A phenylalanine on a loop of the target meets all three CDRs of the starting nanobody (VHH). The target is the MATH domain of BTB and MATH domain-containing protein 15 from Caenorhabditis elegans.

Target sequence: EFVFHHTFKDVSQLEDGDFFKSPEEIHYNAEWFILVIRTKDQLEAYLHCDNEKDDNVAWTVDAEFSLKIASSSGSYAMKFQKGCFDGFGLGWNDFVSWDSLTEDFLYDNSFTIEACV

Starting nanobody: EVQLVESGGGLVQPGGSLRLSCAASGFTVRYFPMGWFRQAPGQEREFVALIYAGNGRTDYSDSARGRFTISRDNAKNTVYLQMNSLKPEDTGVYFCAAILGVPVDTGGRYAYWGQGTQVTVSS

In silico complex, binder last:
Amino acid sequence: EFVFHHTFKDVSQLEDGDFFKSPEEIHYNAEWFILVIRTKDQLEAYLHCDNEKDDNVAWTVDAEFSLKIASSSGSYAMKFQKGCFDGFGLGWNDFVSWDSLTEDFLYDNSFTIEACV
Amino acid sequence: EVQLVESGGGLVQPGGSLRLSCAASGFTVRYFPMGWFRQAPGQEREFVALIYAGNGRTDYSDSARGRFTISRDNAKNTVYLQMNSLKPEDTGVYFCAAILGVPVDTGGRYAYWGQGTQVTVSS
Repeated sequence: EFVFHHTFKDVSQLEDGDFFKSPEEIHYNAEWFILVIRTKDQLEAYLHCDNEKDDNVAWTVDAEFSLKIASSSGSYAMKFQKGCFDGFGLGWNDFVSWDSLTEDFLYDNSFTIEACV
Repeated sequence: EVQLVESGGGLVQPGGSLRLSCAASGFTVRYFPMGWFRQAPGQEREFVALIYAGNGRTDYSDSARGRFTISRDNAKNTVYLQMNSLKPEDTGVYFCAAILGVPVDTGGRYAYWGQGTQVTVSS
């Protein structure tokens, strides 16, 4: 499969209801990116898969994937699912609590998420 | 800052046409499924049309199919809804939405919504 990661910076600028998007990476003829959303209590995290080959043809990609966030101390949070990408991003509305993010995973107003597909 | 701003609503006679626009800023519409939803007073928001990320496949509600066309202009970062053959039952506030993700175990979708534009179809 494949692995990619992105460091989201300037995290204090992310307001309730707003999101950050990672740059796309191309793997297996599809574009992949990570999306994170701030809610009051949670950081939500989603993996998106986008197939641009055929404008009018339905497509699906079945994959097992994980999203992981790691602290400088070596602790981490990781969530895993088996999913079917069909144009909608898949993920978790409770990936990590905002308190855990700020206490354990934030460094230099930044955090890094790794996607493994 | 992420924004979705709808425009193009108004008053129109039955049988008429309107073109709604949804201008996005703070993100690129190409990367997300984008939809139009509508709400009449006292009713729940109902699905009208969807354009998928990537290849731009479209879906419509039964009431919209054949009369409405959703489209996307990536250069203008804008999604449109062309509404033809309008009927009084099409009256309502039309909302643009970006579908940001489908969380596991919830059965729902996270959408970022615009503020809406009023469409009124009456003689």

Numbering runs sequentially along each chain, with no antibody scheme, which makes that phenylalanine Phe88. Every interface here is a computed model, and every effect on binding is predicted, not measured. Each variant makes one substitution in the template, the best design so far.

Were the binder to take on Arg109Met, the predicted result would be essentially unchanged binding. In CDR3, arginine rests against target Phe88, while methionine finds no stable partner. That contact appears dispensable, but only improvements are carried forward, so arginine stays.

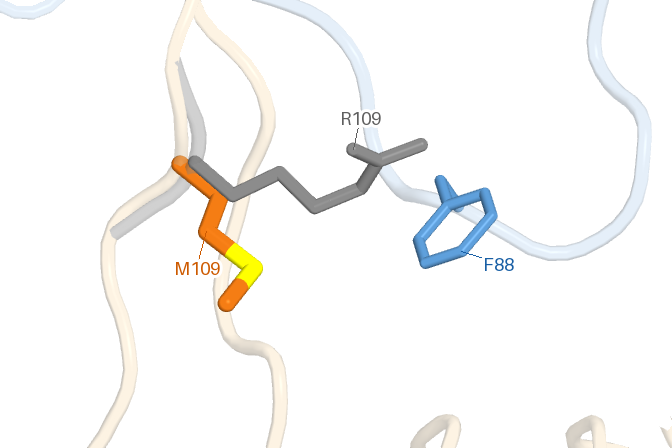
Arg109Met beside target Phe88, with the old side chain gray, the new one orange and the target in blue. Dashes in these pictures mark polar contacts in a single prediction; some don't hold up in repeat predictions, and the text doesn't count them.

The Gly54Asn variant is predicted to bind about as well as the template. This CDR2 glycine only grazes target Asp50, whereas asparagine lies against it and hydrogen-bonds to the backbone of target Asn51. An added hydrogen bond need not pay, perhaps because its partners must first give up water.

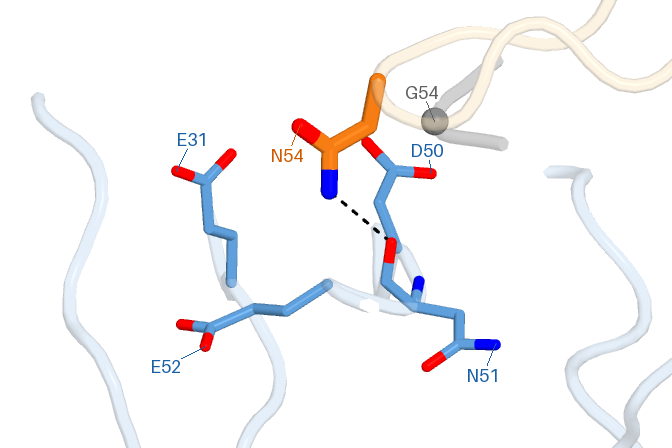
Gly54Asn with target Asp50, Asn51 and Glu52.

Once Leu100Asn is made, the modelled interaction is severely undermined. In CDR3, leucine sits against target Phe19 and Ile37, and its backbone hydrogen-bonds to target His48. The variant cannot be placed reliably, so its contacts are unknown, but a polar amide is plausibly a poor match for those hydrophobic side chains.

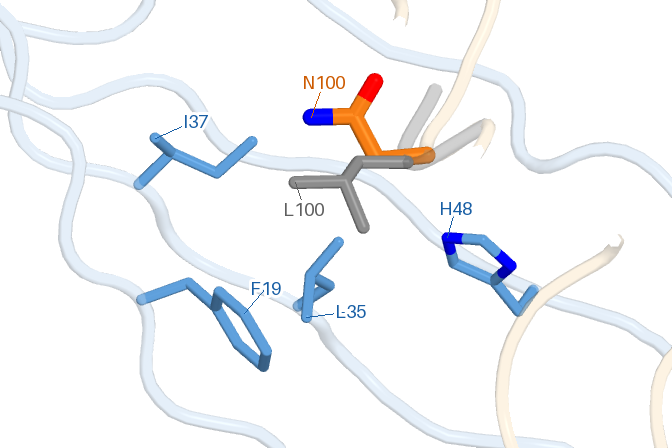
Leu100Asn with target Phe19, Leu35, Ile37 and His48.

With Val102Tyr, the expected result is a loss of binding. This CDR3 valine touches target Phe88 and pairs, backbone to backbone, with target Gly89 and Gly91. Tyrosine keeps only the Gly89 bond. Its bulk probably disturbs the pairing, and new contacts from CDR1 and CDR2 do not compensate.

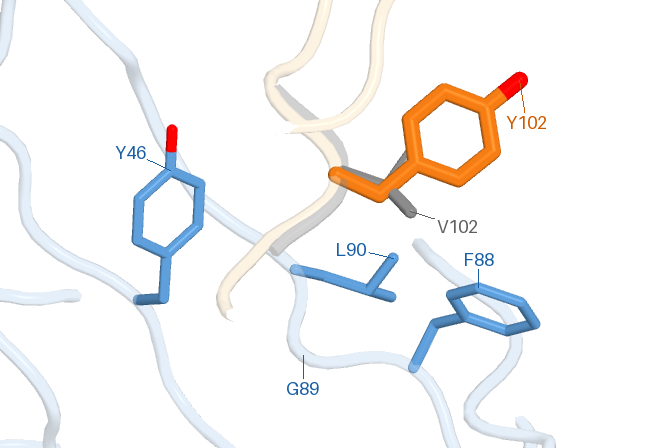
Val102Tyr with target Tyr46, Phe88, Gly89 and Leu90.

The Asn55Gln variant is computed to be neither clearly stronger nor weaker than the template. In CDR2, asparagine hydrogen-bonds to the backbone of target Asp54 and Val57 and touches target Asp55. Glutamine exchanges these for contact with target Glu52, apparently an even trade.

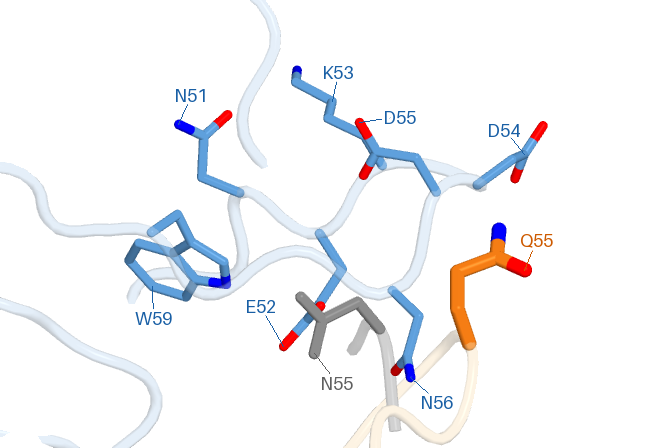
Asn55Gln beside target residues Asn51 to Asn56 and Trp59.

Once Leu50Phe is made, predicted binding weakens. Leucine in CDR2 only brushes target Phe88, and phenylalanine makes fuller contact, so the contacts do not explain the loss. One possibility is that the larger ring crowds a spot already surrounded by binder side chains.

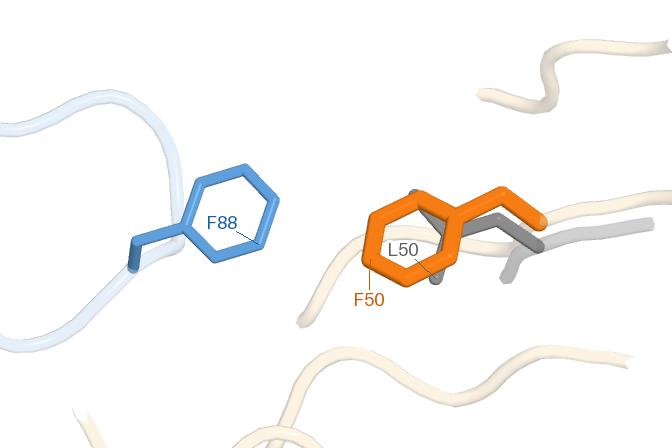
Leu50Phe with target Phe88.

Were the binder to adopt Tyr31Lys, no real change in binding would be expected. This CDR1 tyrosine lies against target Lys21, Glu24 and Phe33, hydrogen-bonding to Glu24. Lysine loses the Phe33 contact but forms salt bridges with target Glu24 and Glu31, so charge pairing may make up for the missing ring.

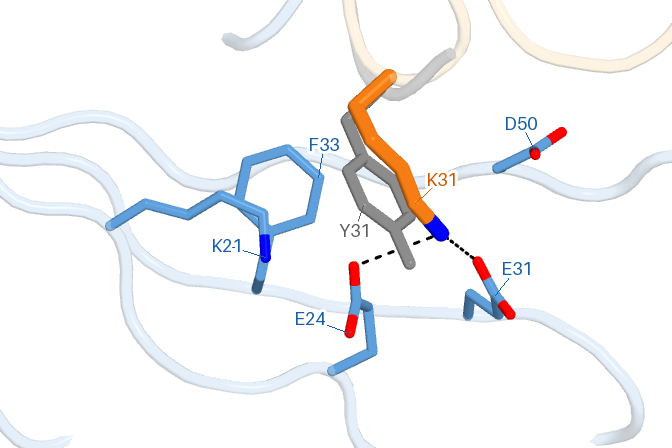
Tyr31Lys with target Lys21, Glu24, Glu31 and Phe33.

Built from the same template, the Val102Pro variant is predicted to be a far weaker binder. Proline touches target Tyr46 but gives up target Phe88 and both backbone bonds to the target glycines, while neighboring binder Pro103 loses target Tyr46 and Trp92. Proline has no backbone NH to donate. Together with the tyrosine result, this suggests that the more of the pairing is lost, the greater the cost.

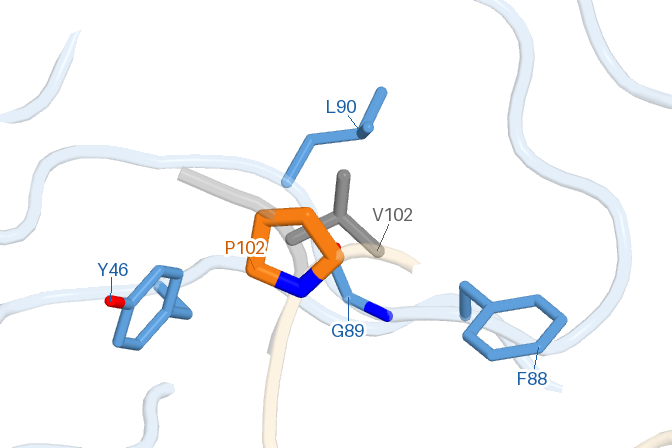
Val102Pro with target Tyr46, Phe88, Gly89 and Leu90.

Once Pro103Asp is made, the modelled interaction is strengthened, and this variant becomes the template. Proline in CDR3 rests on target Tyr46, Trp92 and Asn93. Aspartate keeps only Asn93, adding a hydrogen bond to its backbone. Nearby, binder Val104 reaches target Phe65, and binder Asp105 hydrogen-bonds to target Gln81 and Trp92. Removing the rigid proline may let the loop settle, outweighing the like charge of target Asp94 close by.

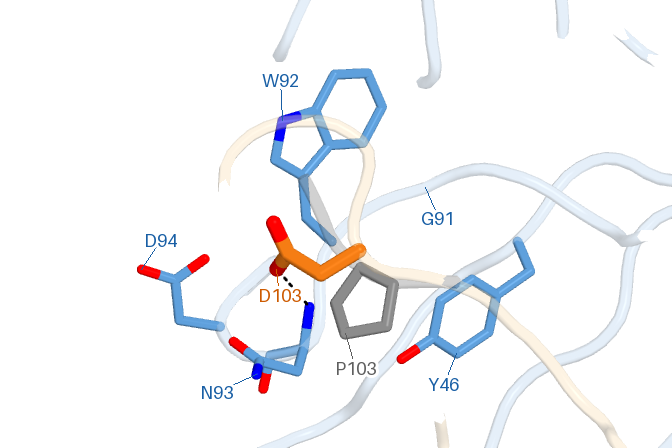
Pro103Asp with target Tyr46, Trp92, Asn93 and Asp94.

Adding Tyr112Phe to this template would leave predicted binding about the same. Without its hydroxyl, this CDR3 residue no longer holds its contact with target Phe19, while binder Tyr52 gains one with target Asp86. The loss may be cheap because other binder residues also cover Phe19.

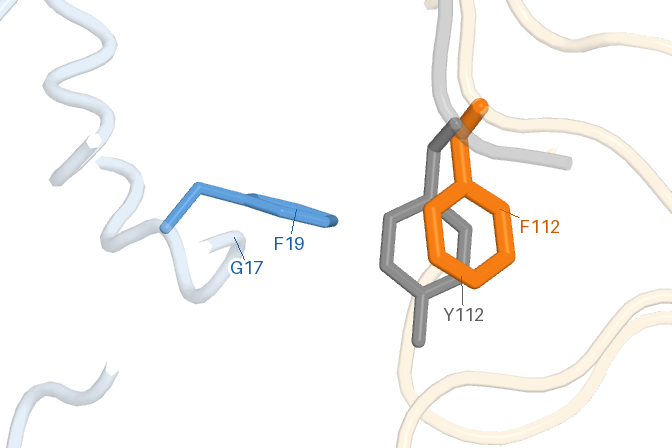
Tyr112Phe with target Gly17 and Phe19.

The Asn55Lys variant comes out roughly level with the template in computed binding. In this template, asparagine touches target Lys53 and Asn56 and hydrogen-bonds to the backbone of target Val57. Lysine lies against target Glu52 and Lys53 without that bond. Elsewhere, new hydrogen bonds and a lost salt bridge may help even the balance.

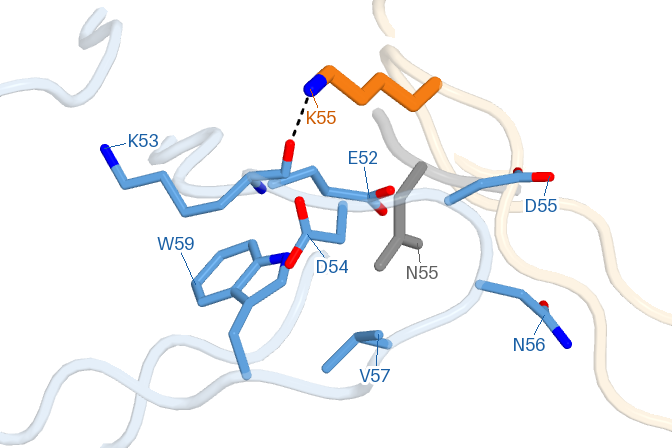
Asn55Lys with target Glu52, Lys53, Asn56 and Val57.

Once Gly54Ala is made, the predicted interaction is preserved. Alanine skims target Asp50, as glycine does, and also target Glu52. As with asparagine earlier, there seems to be room for a side chain but little reward.

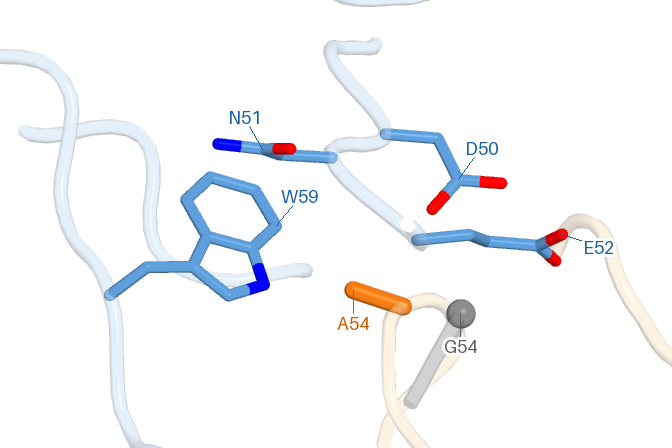
Gly54Ala with target Asp50, Asn51, Glu52 and Trp59.

Were the binder to take on Asp103Lys, the predicted result would be a large loss of binding. Lysine still touches target Asn93 but loses the bond to its backbone, and binder Asp105 lets go of target Gln81 and Trp92. Charge alone would favor lysine near target Asp94. The inference is that the hydrogen-bond network matters more, and that simply removing proline is not enough.

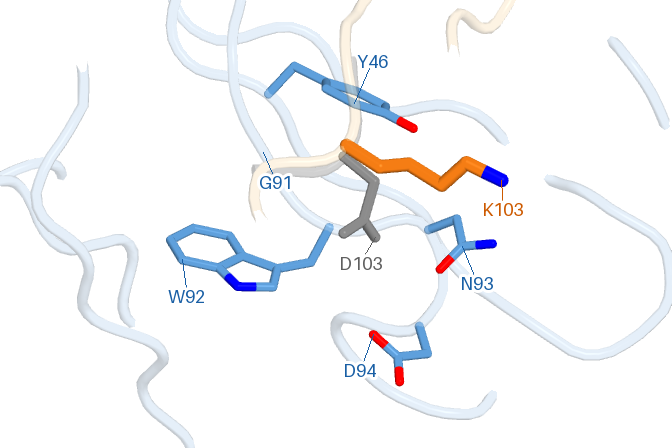
Asp103Lys with target Trp92, Asn93 and Asp94.

The Arg109Met variant, rebuilt on the Asp103 template, is again predicted to be about equal in binding. Methionine keeps only a glancing contact with target Phe88, and binder Val104 picks up target Leu90. The arginine's charge seems to contribute little.

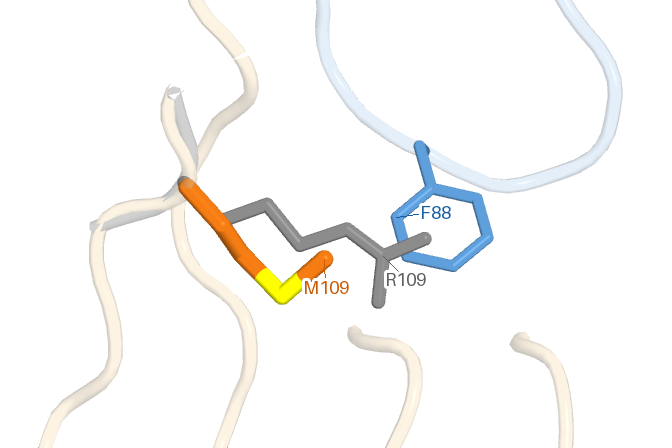
Arg109Met with target Phe88.

Once Asn55Asp is made, modelled binding stays near that of the template. Aspartate leaves target Lys53, Asn56 and Val57 to rest on target Trp59. Since neither lysine nor aspartate helps, charge is probably not what this position responds to.

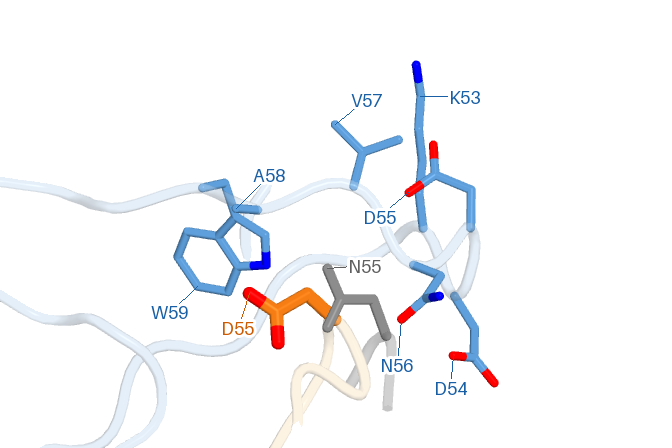
Asn55Asp with target Lys53, Asn56, Val57 and Trp59.

With Tyr31Asn, the expected result is little change in binding. Asparagine still touches target Lys21 and Phe33 but loses target Glu24, hydrogen bond included. Like lysine before it, it suggests that the aromatic ring is optional here.

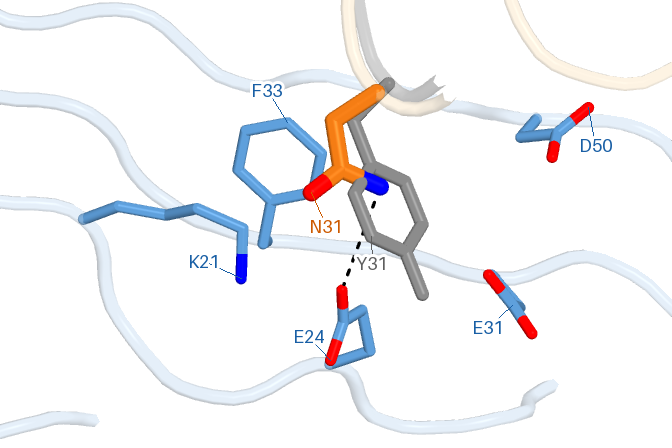
Tyr31Asn with target Lys21, Glu24 and Phe33.

The Asn55Gln variant, rebuilt on the Asp103 template, is predicted to be the stronger binder and becomes the template. Glutamine gives up the asparagine's contacts, lies on target Trp59 and hydrogen-bonds to the backbones of target Trp59 and Asp86. Binder Tyr31 and Tyr52 also gain contacts. The extra methylene may let the amide bridge two target loops. Yet the same substitution was neutral earlier, in a different pose, and the contacts do not show why a change in CDR3 should matter to it.

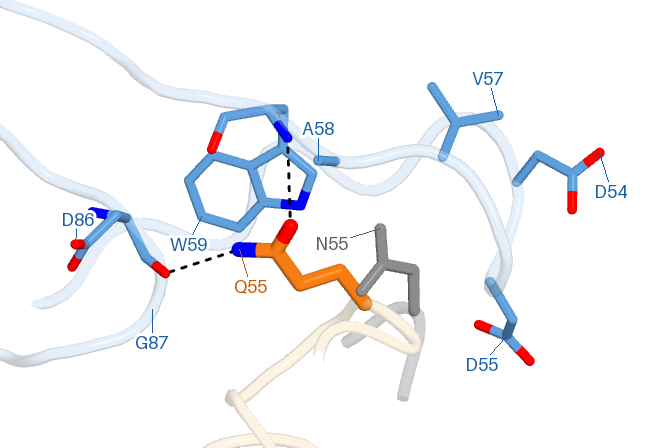
Asn55Gln with target Val57, Trp59 and Asp86.

Once Gly56Asn is made, the predicted interaction is strengthened, and the substitution is kept. This CDR2 glycine pairs with the backbone of target Asp55. Asparagine retains that bond, rests against Asp55 and hydrogen-bonds to target Asn56. Binder Arg30 trades salt bridges with target Glu31 and Glu52 for one with target Asp55, which also pairs with binder framework Arg72, while binder Arg57 pairs with target Asp86. The gain may owe as much to this rearrangement as to the new side chain.

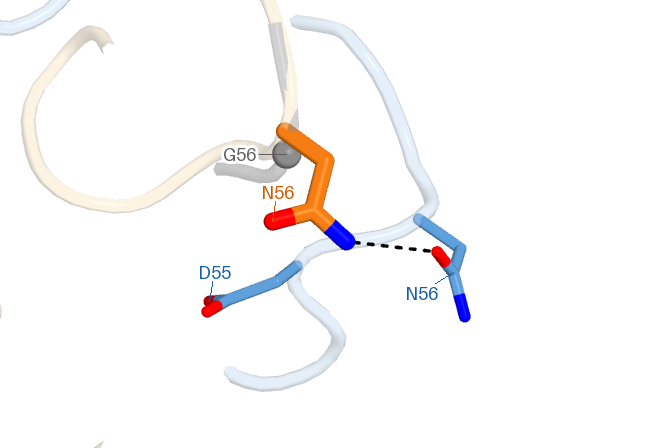
Gly56Asn with target Asp55 and Asn56.

The best design overall carries Pro103Asp, Asn55Gln and Gly56Asn. It is predicted to bind far better than the start, and its interface is modelled with confidence.

Final nanobody: EVQLVESGGGLVQPGGSLRLSCAASGFTVRYFPMGWFRQAPGQEREFVALIYAGQNRTDYSDSARGRFTISRDNAKNTVYLQMNSLKPEDTGVYFCAAILGVDVDTGGRYAYWGQGTQVTVSS

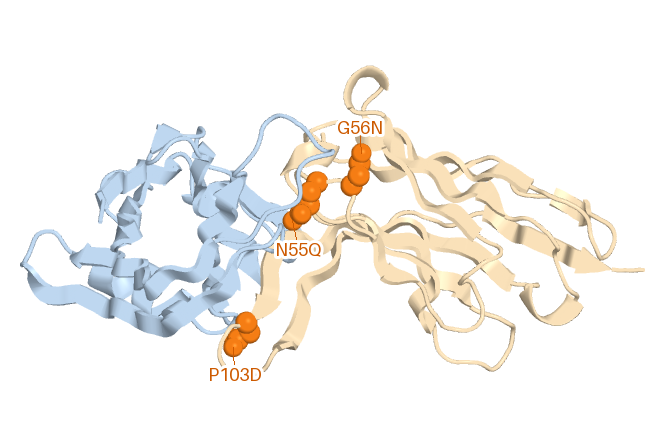
The final complex, with the target pale blue, the binder pale orange and the side chains from Asn55Gln, Gly56Asn and Pro103Asp as orange spheres.

Against this target, the predictions favor a CDR3 that combines hydrophobic contact with backbone pairing: binder Leu100 on target Phe19 and Ile37, and compact Val102 beside target Phe88, bonded to target Gly89 and Gly91. They favor aspartate at binder position 103, despite the nearby acid, with binder Asp105 bonded to target Gln81 and Trp92. In CDR2 they favor neutral amides, Gln55 (at least alongside Asp103) and then Asn56, with binder arginines meeting target Asp55 and Asp86.

Binder positions 31, 54, 109 and 112 tolerate the substitutions tried without benefiting. The predictions disfavor polar asparagine at 100, bulky aromatic rings at 50 or 102, proline at 102 and lysine at 103.